Client: The target is a HicB-like antitoxin of toxin-antitoxin system domain-containing protein.

Target sequence: MRFTAVITKEGKWYIAHCVELGVVSQGRTIEEAQANLKEAVELYIESFGREDLPESSCEVILYPFEVAI

Starting antibody Fv: VH: QVQLKESGPGLVAPSQSLSITCTVSGFSLSDYSMNWVRQPPEKGLEWLGMILYSGIATYNSALKSRLSITKDNSKSQVFLKMNSLQTDDTARYYCAMSSGGGTPDYWGQGTLVTVSA VL: NIMMTQSPSSLAVSAGEKVTMSCKSSQSLGKKDSLSSNIAWYQQKPGQSPKLLIYWASDRYSGVPDRFTGSGSGTDFTLTINSVQTEDLAVYYCHQTLLDYTFGGGTKLEIK

This is the structural model for those sequences.
């Protein structure tokens, strides 16, 4: 099953957010943050079961756009 | 200088809702994540949730159905709402800033909330 | 929920002694050791808010004396105070930041 991580930098660290489940983890690098998030999502699913999962056809699209400011 | 101060109702009746405000200074809420942690009297710490600088909130899964964390960047305020209080929700409630690594490093003094009939 | 079990629940030592306290996670991850990167230690003195001592298992927070040392990996972590000072009277908490960000139950350190 596919999940989407949004990774942002906060100070010296990276915060990884699973959009579909609302799970958050962090790391010292992007790769570490993603790995930690994957592990946290796996534990989340293990603890709360598959019934909390989004519908299998849900799609996340990251679409950049510009606004004059 | 970073400062955080919690302000809450003190006493709440069972089944009611709790609202606590964290007022901050010395930094911008648009730059840092904020956490809520509670501590029952003479007991340990329990993480409740956090709000990312972006405004996305995440919660302790065991309490998620009762919690809401929001903020107002322009007022330098973070809000905790907790529904359906019971006596075992009696605790000192802290807000805390994570300056990095998702680990709270600046804490307020906490505000005591007592849930009693 | 990841349970964080601290031991001992309390101990008393004389100033200058070495103290080691343990924190164990309830989850056998069966995976590479990402939890060890997401563990912190806090000190809470009587009547005070918690203070961060150690993050990322072993990194001392700014201003923390070097007598405080964090170590461990997997599910087993330790905080060591190499020469306890009277000001170290506190409860010490471990804290994981992998999922639901649970705290351990604490170890109370008393000075004889």
């Amino acid at each position: 099953m596919r999940f989407t991580a949004v990774i942002t930098k906060e100070g010296k660290w990276y915060i990884a957010h699973c959009v579909e489940l609302g799970v958050v983890s962090q790391g010292r690098t992007i790769e570490e943050a993603q790995a930690n998030l994957k592990e946290a999502v796996e534990l989340y699913i293990e603890s709360f079961g598959r019934e909390d999962l989004p519908e299998s056809s849900c799609e996340v699209i990251l679409y950049p756009f510009e606004v004059a400011i | 200088q970073v400062q955080l101060k919690e302000s809450g109702p003190g006493l709440v009746a069972p089944s009611q809702s709790l609202s606590i405000t964290c007022t901050v200074s010395g930094f911008s809420l648009s730059d840092y994540s904020m956490n809520w942690v509670r501590q029952p009297p003479e007991k340990g710490l329990e993480w409740l949730g956090m709000i990312l600088y972006s405004g996305i909130a995440t919660y302790n899964s065991a309490l998620k159905s009762r919690l809401s964390i929001t903020k107002d960047n322009s007022k330098s305020q973070v809000f905790l709402k907790m529904n359906s209080l019971q006596t075992d929700d009696t605790a000192r409630y802290y807000c805390a800033m994570s300056s990095g690594g998702g680990t709270p490093d600046y804490w307020g003094q906490g505000t005591l909330v007592t849930v009693s009939a | 929920n990841i349970m964080m079990t601290q031991s001992p629940s309390s101990l008393a030592v004389s100033a200058g002694e070495k103290v080691t306290m343990s924190c164990k996670s309830s989850q056998s991850l069966g995976k590479k050791d990402s939890l060890s990167s997401n563990i912190a230690w806090y000190q809470q003195k009587p009547g005070q808010s918690p203070k961060l001592l150690i993050y990322w298992a072993s990194d001392r927070y700014s201003g923390v004396p070097d007598r405080f040392t964090g170590s461990g990996s997997g599910t087993d972590f330790t905080l060591t105070i190499n020469s306890v000072q009277t000001e170290d009277l506190a409860v010490y908490y471990c804290h994981q930041t992998l999922l639901d960000y649970t705290f351990g139950g604490g170890t109370k350190l008393e000075i004889k």

Consultant: All structures and outcomes here are computed predictions, not measurements.

Client: Numbering each chain sequentially, what do histidine in place of light Trp56 and aspartate in place of light Tyr101 do to the complex?

Consultant: They weaken it, in the prediction. Trp56 lies against target Trp13 and Gln26 through Arg28, while Tyr101 hydrogen-bonds to target Val24 and Gln26. The mutant cannot be placed reliably, so its contacts are unknown.

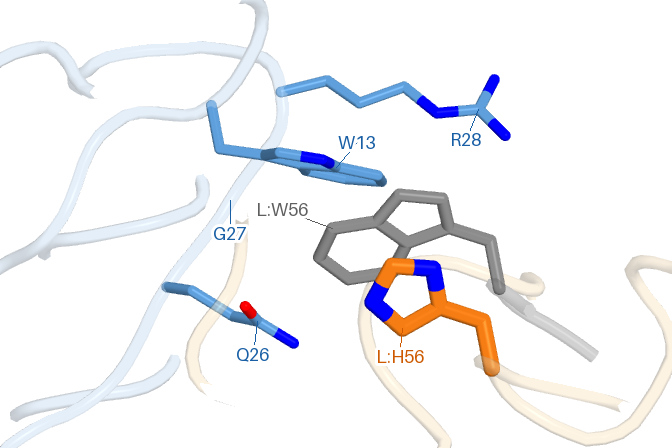
Histidine (orange) in place of light Trp56 (gray), with target Trp13, Gln26, Gly27 and Arg28 (blue). These views use one predicted model apiece and draw its polar contacts as dashes; the text goes by what most predictions agree on, which may be fewer bonds.

Client: With tyrosine in place of heavy Leu52 and isoleucine in place of heavy Ser98, would binding get stronger?

Consultant: No, it is predicted to weaken. Leu52 rests on target Ile15 and Val24, and Ser98 grazes target Glu10. Larger side chains may crowd there, but no dependable structure shows it.

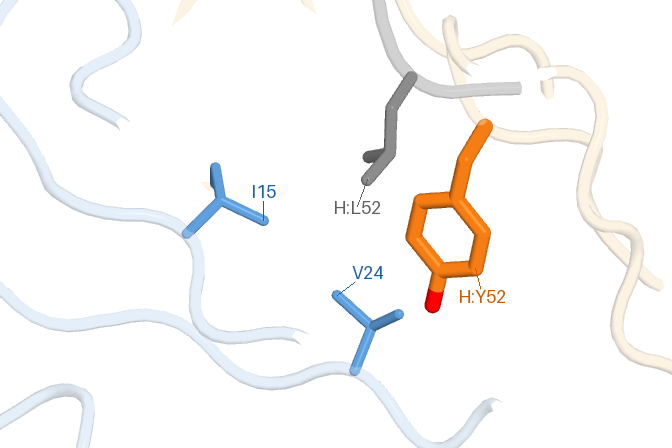
Tyrosine in place of heavy Leu52, with target Ile15 and Val24.

Client: Are serine in place of heavy Tyr53 and glycine in place of heavy Ser99 a help, a hindrance, or neither?

Consultant: A large predicted help. In CDR-H2, Tyr53 contacts target Thr8, whereas Ser53 hydrogen-bonds to target Glu10 through backbone and side chain. A small hydroxyl plausibly suits that carboxylate, though Gly99, without lasting contacts, may also contribute. This becomes the working design.

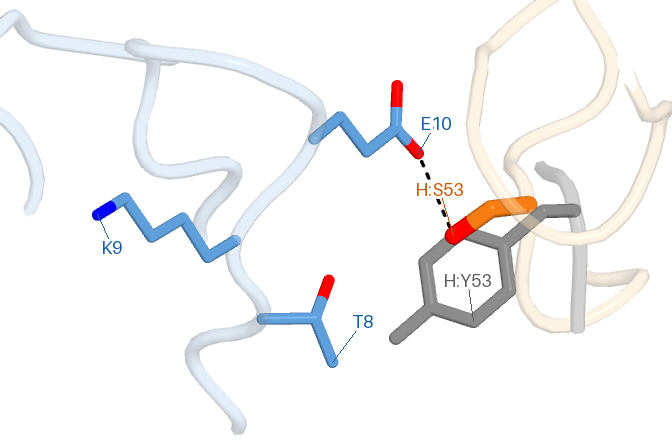
Serine in place of heavy Tyr53, with target Thr8, Lys9 and Glu10.

Client: What do aspartate in place of heavy Ser54 and arginine in place of light Asn38 do to binding?

Consultant: Nothing notable, as modelled, so neither is kept. Asn38 hydrogen-bonds to target Asn36; arginine bonds to that residue's backbone and adds a salt bridge to target Glu39. Asp54 only brushes the target. The binder shifts, and heavy Leu52 leaves target Ile15 and Val24, perhaps offsetting the gains.

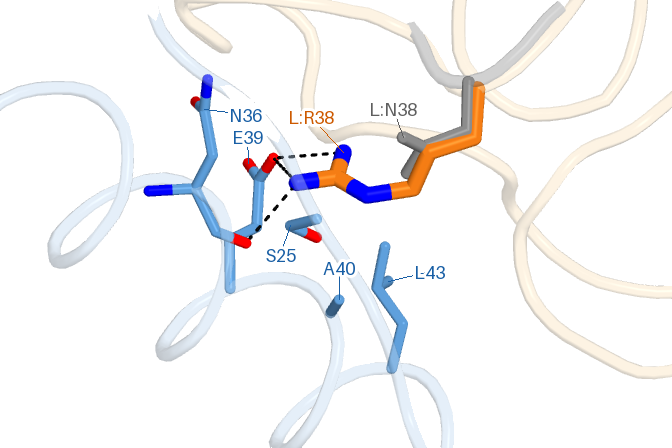
Arginine in place of light Asn38, old binder overlaid on the new pose, with target Asn36, Glu39 and Ala40.

Client: Would threonine in place of heavy Ser33 and aspartate in place of heavy Ser54 strengthen binding?

Consultant: Yes, predicted binding gets stronger, and both join the working design. Thr33 keeps serine's hydrogen bonds to target Glu10, and Asp54 gains only glancing contacts. The benefit may be indirect, since heavy Met50 now meets target Val24 and heavy Leu52 meets target His17.

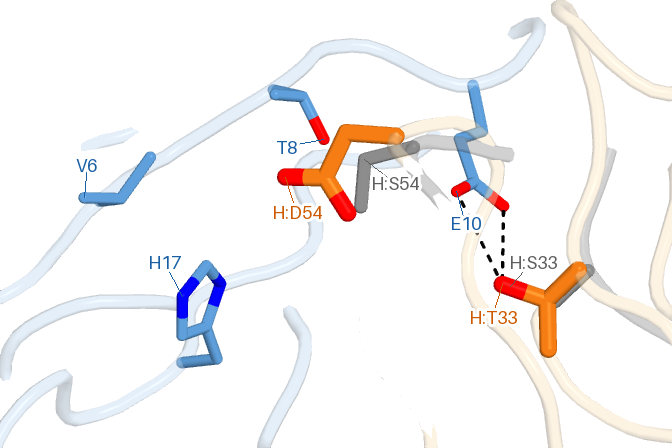
Threonine and aspartate in place of heavy Ser33 and Ser54, with target Val6, Thr8, Glu10 and His17.

Client: What is your verdict on lysine in place of heavy Leu52 and proline in place of light Thr97?

Consultant: A large predicted hindrance. Lysine keeps leucine's contacts and hydrogen-bonds to target Thr8, but brings a charge beside nonpolar target Ile15 and Val24. Proline loses threonine's side-chain hydrogen bond to target Gln26. Either could be costly.

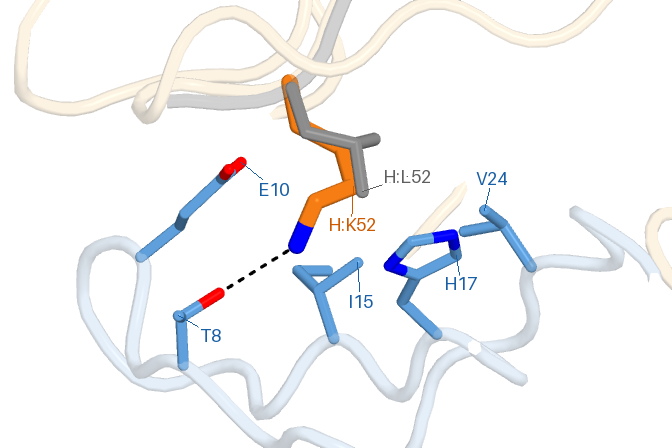
Lysine in place of heavy Leu52, with target Thr8, Ile15, His17 and Val24.

Client: How do tyrosine in place of heavy Gly102 and aspartate in place of light Ser36 affect the complex?

Consultant: They are expected to weaken it. Tyrosine presses against target Trp13, Ile15 and Gln26, a surface glycine hardly reaches, but heavy Leu52 loses target His17. Aspartate gives up serine's faint contact with target Glu32, possibly through charge repulsion.

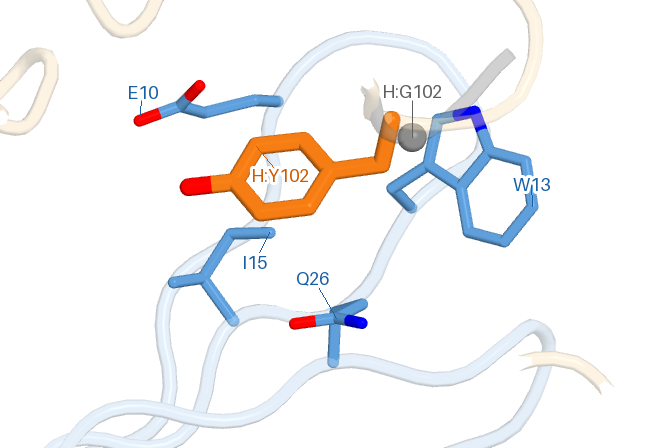
Tyrosine in place of heavy Gly102, with target Trp13, Ile15 and Gln26.

Client: Would binding improve with asparagine in place of heavy Ser53 and isoleucine in place of light Leu99?

Consultant: No, modelled binding weakens. Isoleucine retains leucine's contacts with target Leu43 and Tyr44. Asparagine lacks serine's side-chain bond to target Glu10, and heavy Gly100 loses its backbone bond to target Trp13, which may explain the decline.

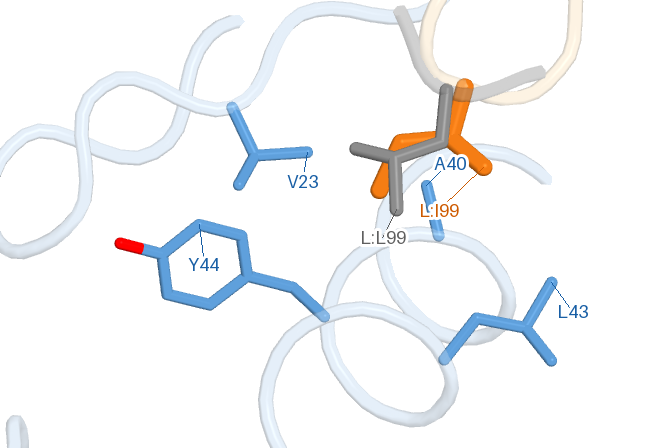
Isoleucine in place of light Leu99, with target Leu43 and Tyr44.

Client: Do alanine in place of heavy Thr58 and phenylalanine in place of heavy Gly102 help or hinder?

Consultant: They hinder predicted binding. Alanine cannot make threonine's hydrogen bond to the backbone of target Gly22. Phenylalanine adds packing on target Ile15 and Val24 through Gln26, but heavy Leu52 and Gly100 lose contacts, suggesting the ring displaces its neighbours.

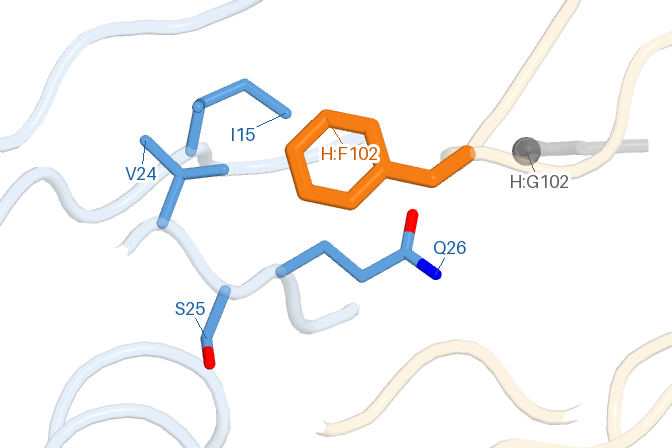
Phenylalanine in place of heavy Gly102, old binder overlaid on the new pose, with target Ile15, Val24, Ser25 and Gln26.

Client: What happens with isoleucine in place of light Trp56 and valine in place of light Leu99?

Consultant: The modelled complex weakens. Of tryptophan's broad footprint, isoleucine retains only target Trp13, while valine keeps target Tyr44 but loses Leu43. Both seem too small to cover these surfaces.

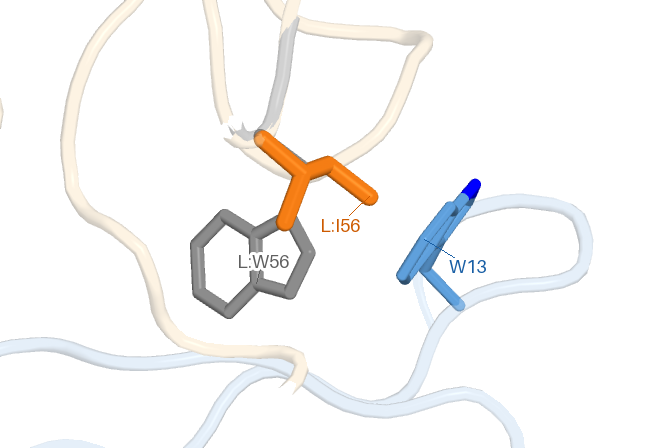
Isoleucine in place of light Trp56, old binder overlaid on the new pose, with target Trp13.

Client: Would tyrosine in place of heavy Asp54 and alanine in place of light Ser28 tighten binding?

Consultant: No, predicted binding stays about the same, and neither is kept. Tyrosine turns glancing contacts into packing on target Val6 and Thr8 and a hydrogen bond to His17. Alanine loses little, but heavy Gly100's bond to target Trp13 disappears, perhaps cancelling the gain.

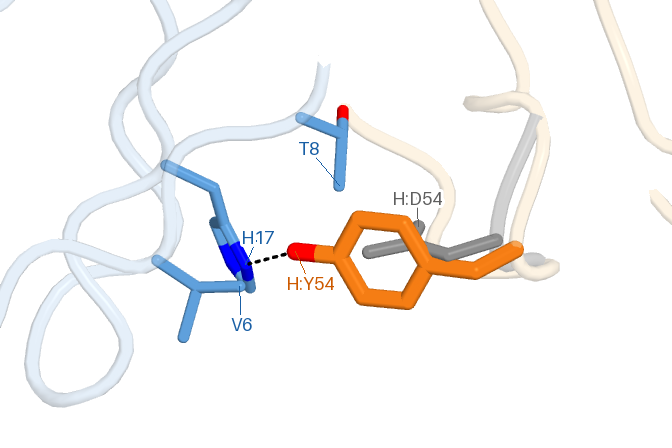
Tyrosine in place of heavy Asp54, with target Val6, Thr8 and His17.

Client: How do you judge tyrosine in place of heavy Ser53 and glycine in place of light Leu99?

Consultant: A large hindrance, as computed. Tyrosine returns to target Thr8, abandoning the bonds to Glu10, and glycine has no side chain to cover target Leu43 and Tyr44. Two separate footholds appear to go at once.

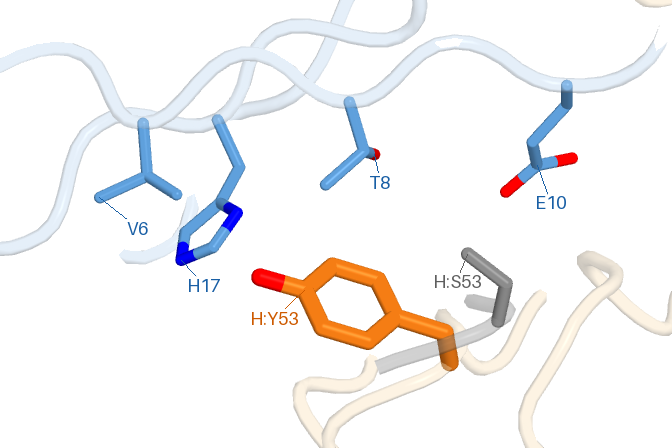
Tyrosine in place of heavy Ser53, with target Thr8 and Glu10.

Client: What do isoleucine in place of heavy Thr33 and asparagine in place of heavy Ser53 do to affinity?

Consultant: They greatly lower the predicted affinity. Both positions lose their hydrogen bonds to target Glu10: isoleucine leans on target Ile15, and asparagine scarcely reaches the glutamate. Removing both hydroxyls probably leaves that charge poorly satisfied.

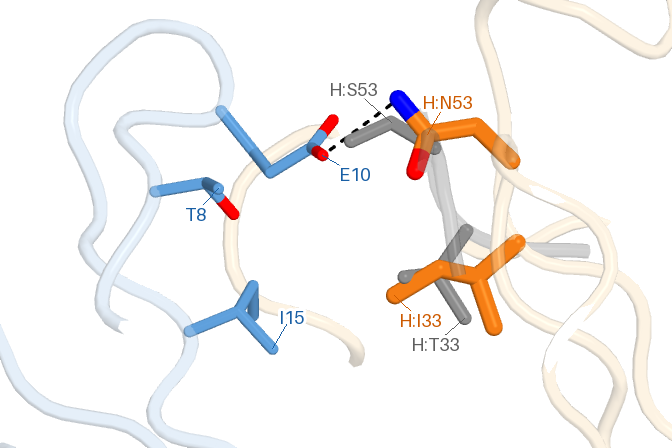
Isoleucine and asparagine in place of heavy Thr33 and Ser53, with target Thr8, Glu10 and Ile15.

Client: Would a mutant with arginine in place of light Asn38 and phenylalanine in place of light Leu99 bind more strongly?

Consultant: Yes, it is predicted to, and it becomes the working design. Arginine trades a hydrogen bond to target Gln26 for one to the backbone of target Asn36, plus a salt bridge to Glu39 and packing on Ala40. Phenylalanine leaves target Leu43, keeps Tyr44 and reaches Ser47 and Phe48. A ring plausibly suits this aromatic helical patch, and arginine's earlier pairing brings no gain, but neither mutation is isolated.

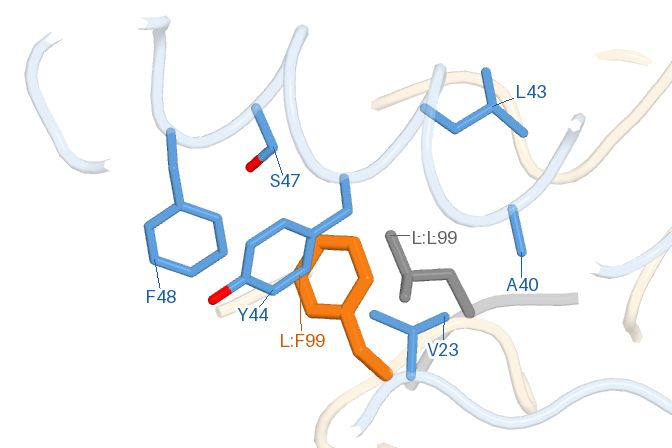
Phenylalanine in place of light Leu99, with target Leu43, Tyr44, Ser47 and Phe48.

Client: Are serine in place of heavy Asp54 and glutamine in place of light Ser28 a help or a hindrance?

Consultant: Neither, really, in the prediction, so the working design stands. Serine loses aspartate's faint contacts, while glutamine skims target Leu43, as Ser28 does, and also Glu46. Both positions seem peripheral.

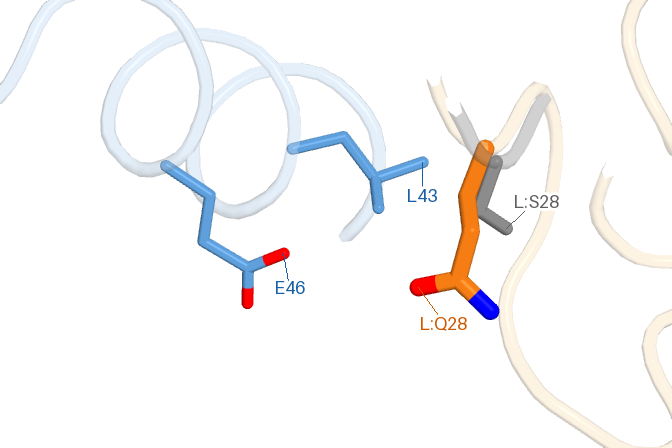
Glutamine in place of light Ser28, with target Leu43 and Glu46.

Client: What do asparagine in place of heavy Gly99 and tyrosine in place of light Ser36 do to the complex?

Consultant: Nothing notable is predicted, and neither is kept. Faint contacts become a backbone hydrogen bond from Asn99 to target Trp13 and packing of Tyr36 on target Asn36. Losses elsewhere, including heavy Leu52's contact with target Val24, may balance them.

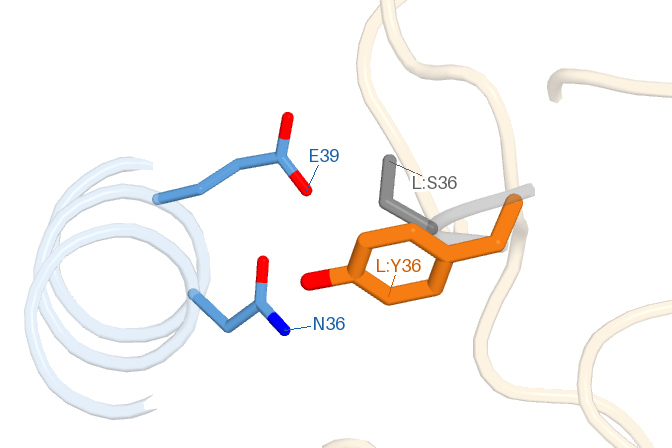
Tyrosine in place of light Ser36, with target Asn36 and Glu39.

Client: Which design is best overall?

Consultant: The one carrying heavy Thr33, Ser53, Asp54 and Gly99 with light Arg38 and Phe99. Its predicted binding is far better than the starting design's, with moderate confidence in the interface.

Final sequence: VH: QVQLKESGPGLVAPSQSLSITCTVSGFSLSDYTMNWVRQPPEKGLEWLGMILSDGIATYNSALKSRLSITKDNSKSQVFLKMNSLQTDDTARYYCAMSGGGGTPDYWGQGTLVTVSA VL: NIMMTQSPSSLAVSAGEKVTMSCKSSQSLGKKDSLSSRIAWYQQKPGQSPKLLIYWASDRYSGVPDRFTGSGSGTDFTLTINSVQTEDLAVYYCHQTLFDYTFGGGTKLEIK

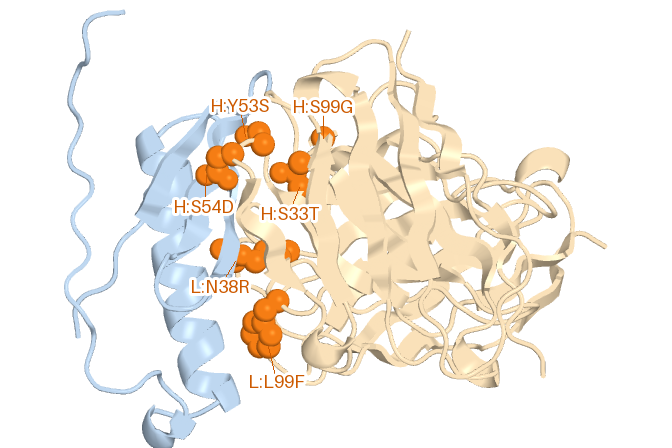
The final complex, target pale blue and binder pale orange, with side chains that differ from the start as orange spheres.

Client: What does this target want from a binder?

Consultant: Paired mutations make individual roles tentative, but the predictions favor small hydroxyl side chains at heavy 33 and 53 around target Glu10, and nonpolar leucine at heavy 52 against the target's strands. On the light chain, they favor broad tryptophan at 56 over target Trp13 and Gln26 through Arg28. Along the target's helix, they favor arginine at light 38 near Glu39 together with phenylalanine at light 99 against Tyr44 and Phe48.

They disfavor mutants that remove those hydroxyls, put a charge or ring at heavy 52, add a ring at heavy 102, or shrink light 56 or 99. The hydrogen-bonding side chains of heavy Thr58 and light Thr97 and Tyr101 also look safer left alone.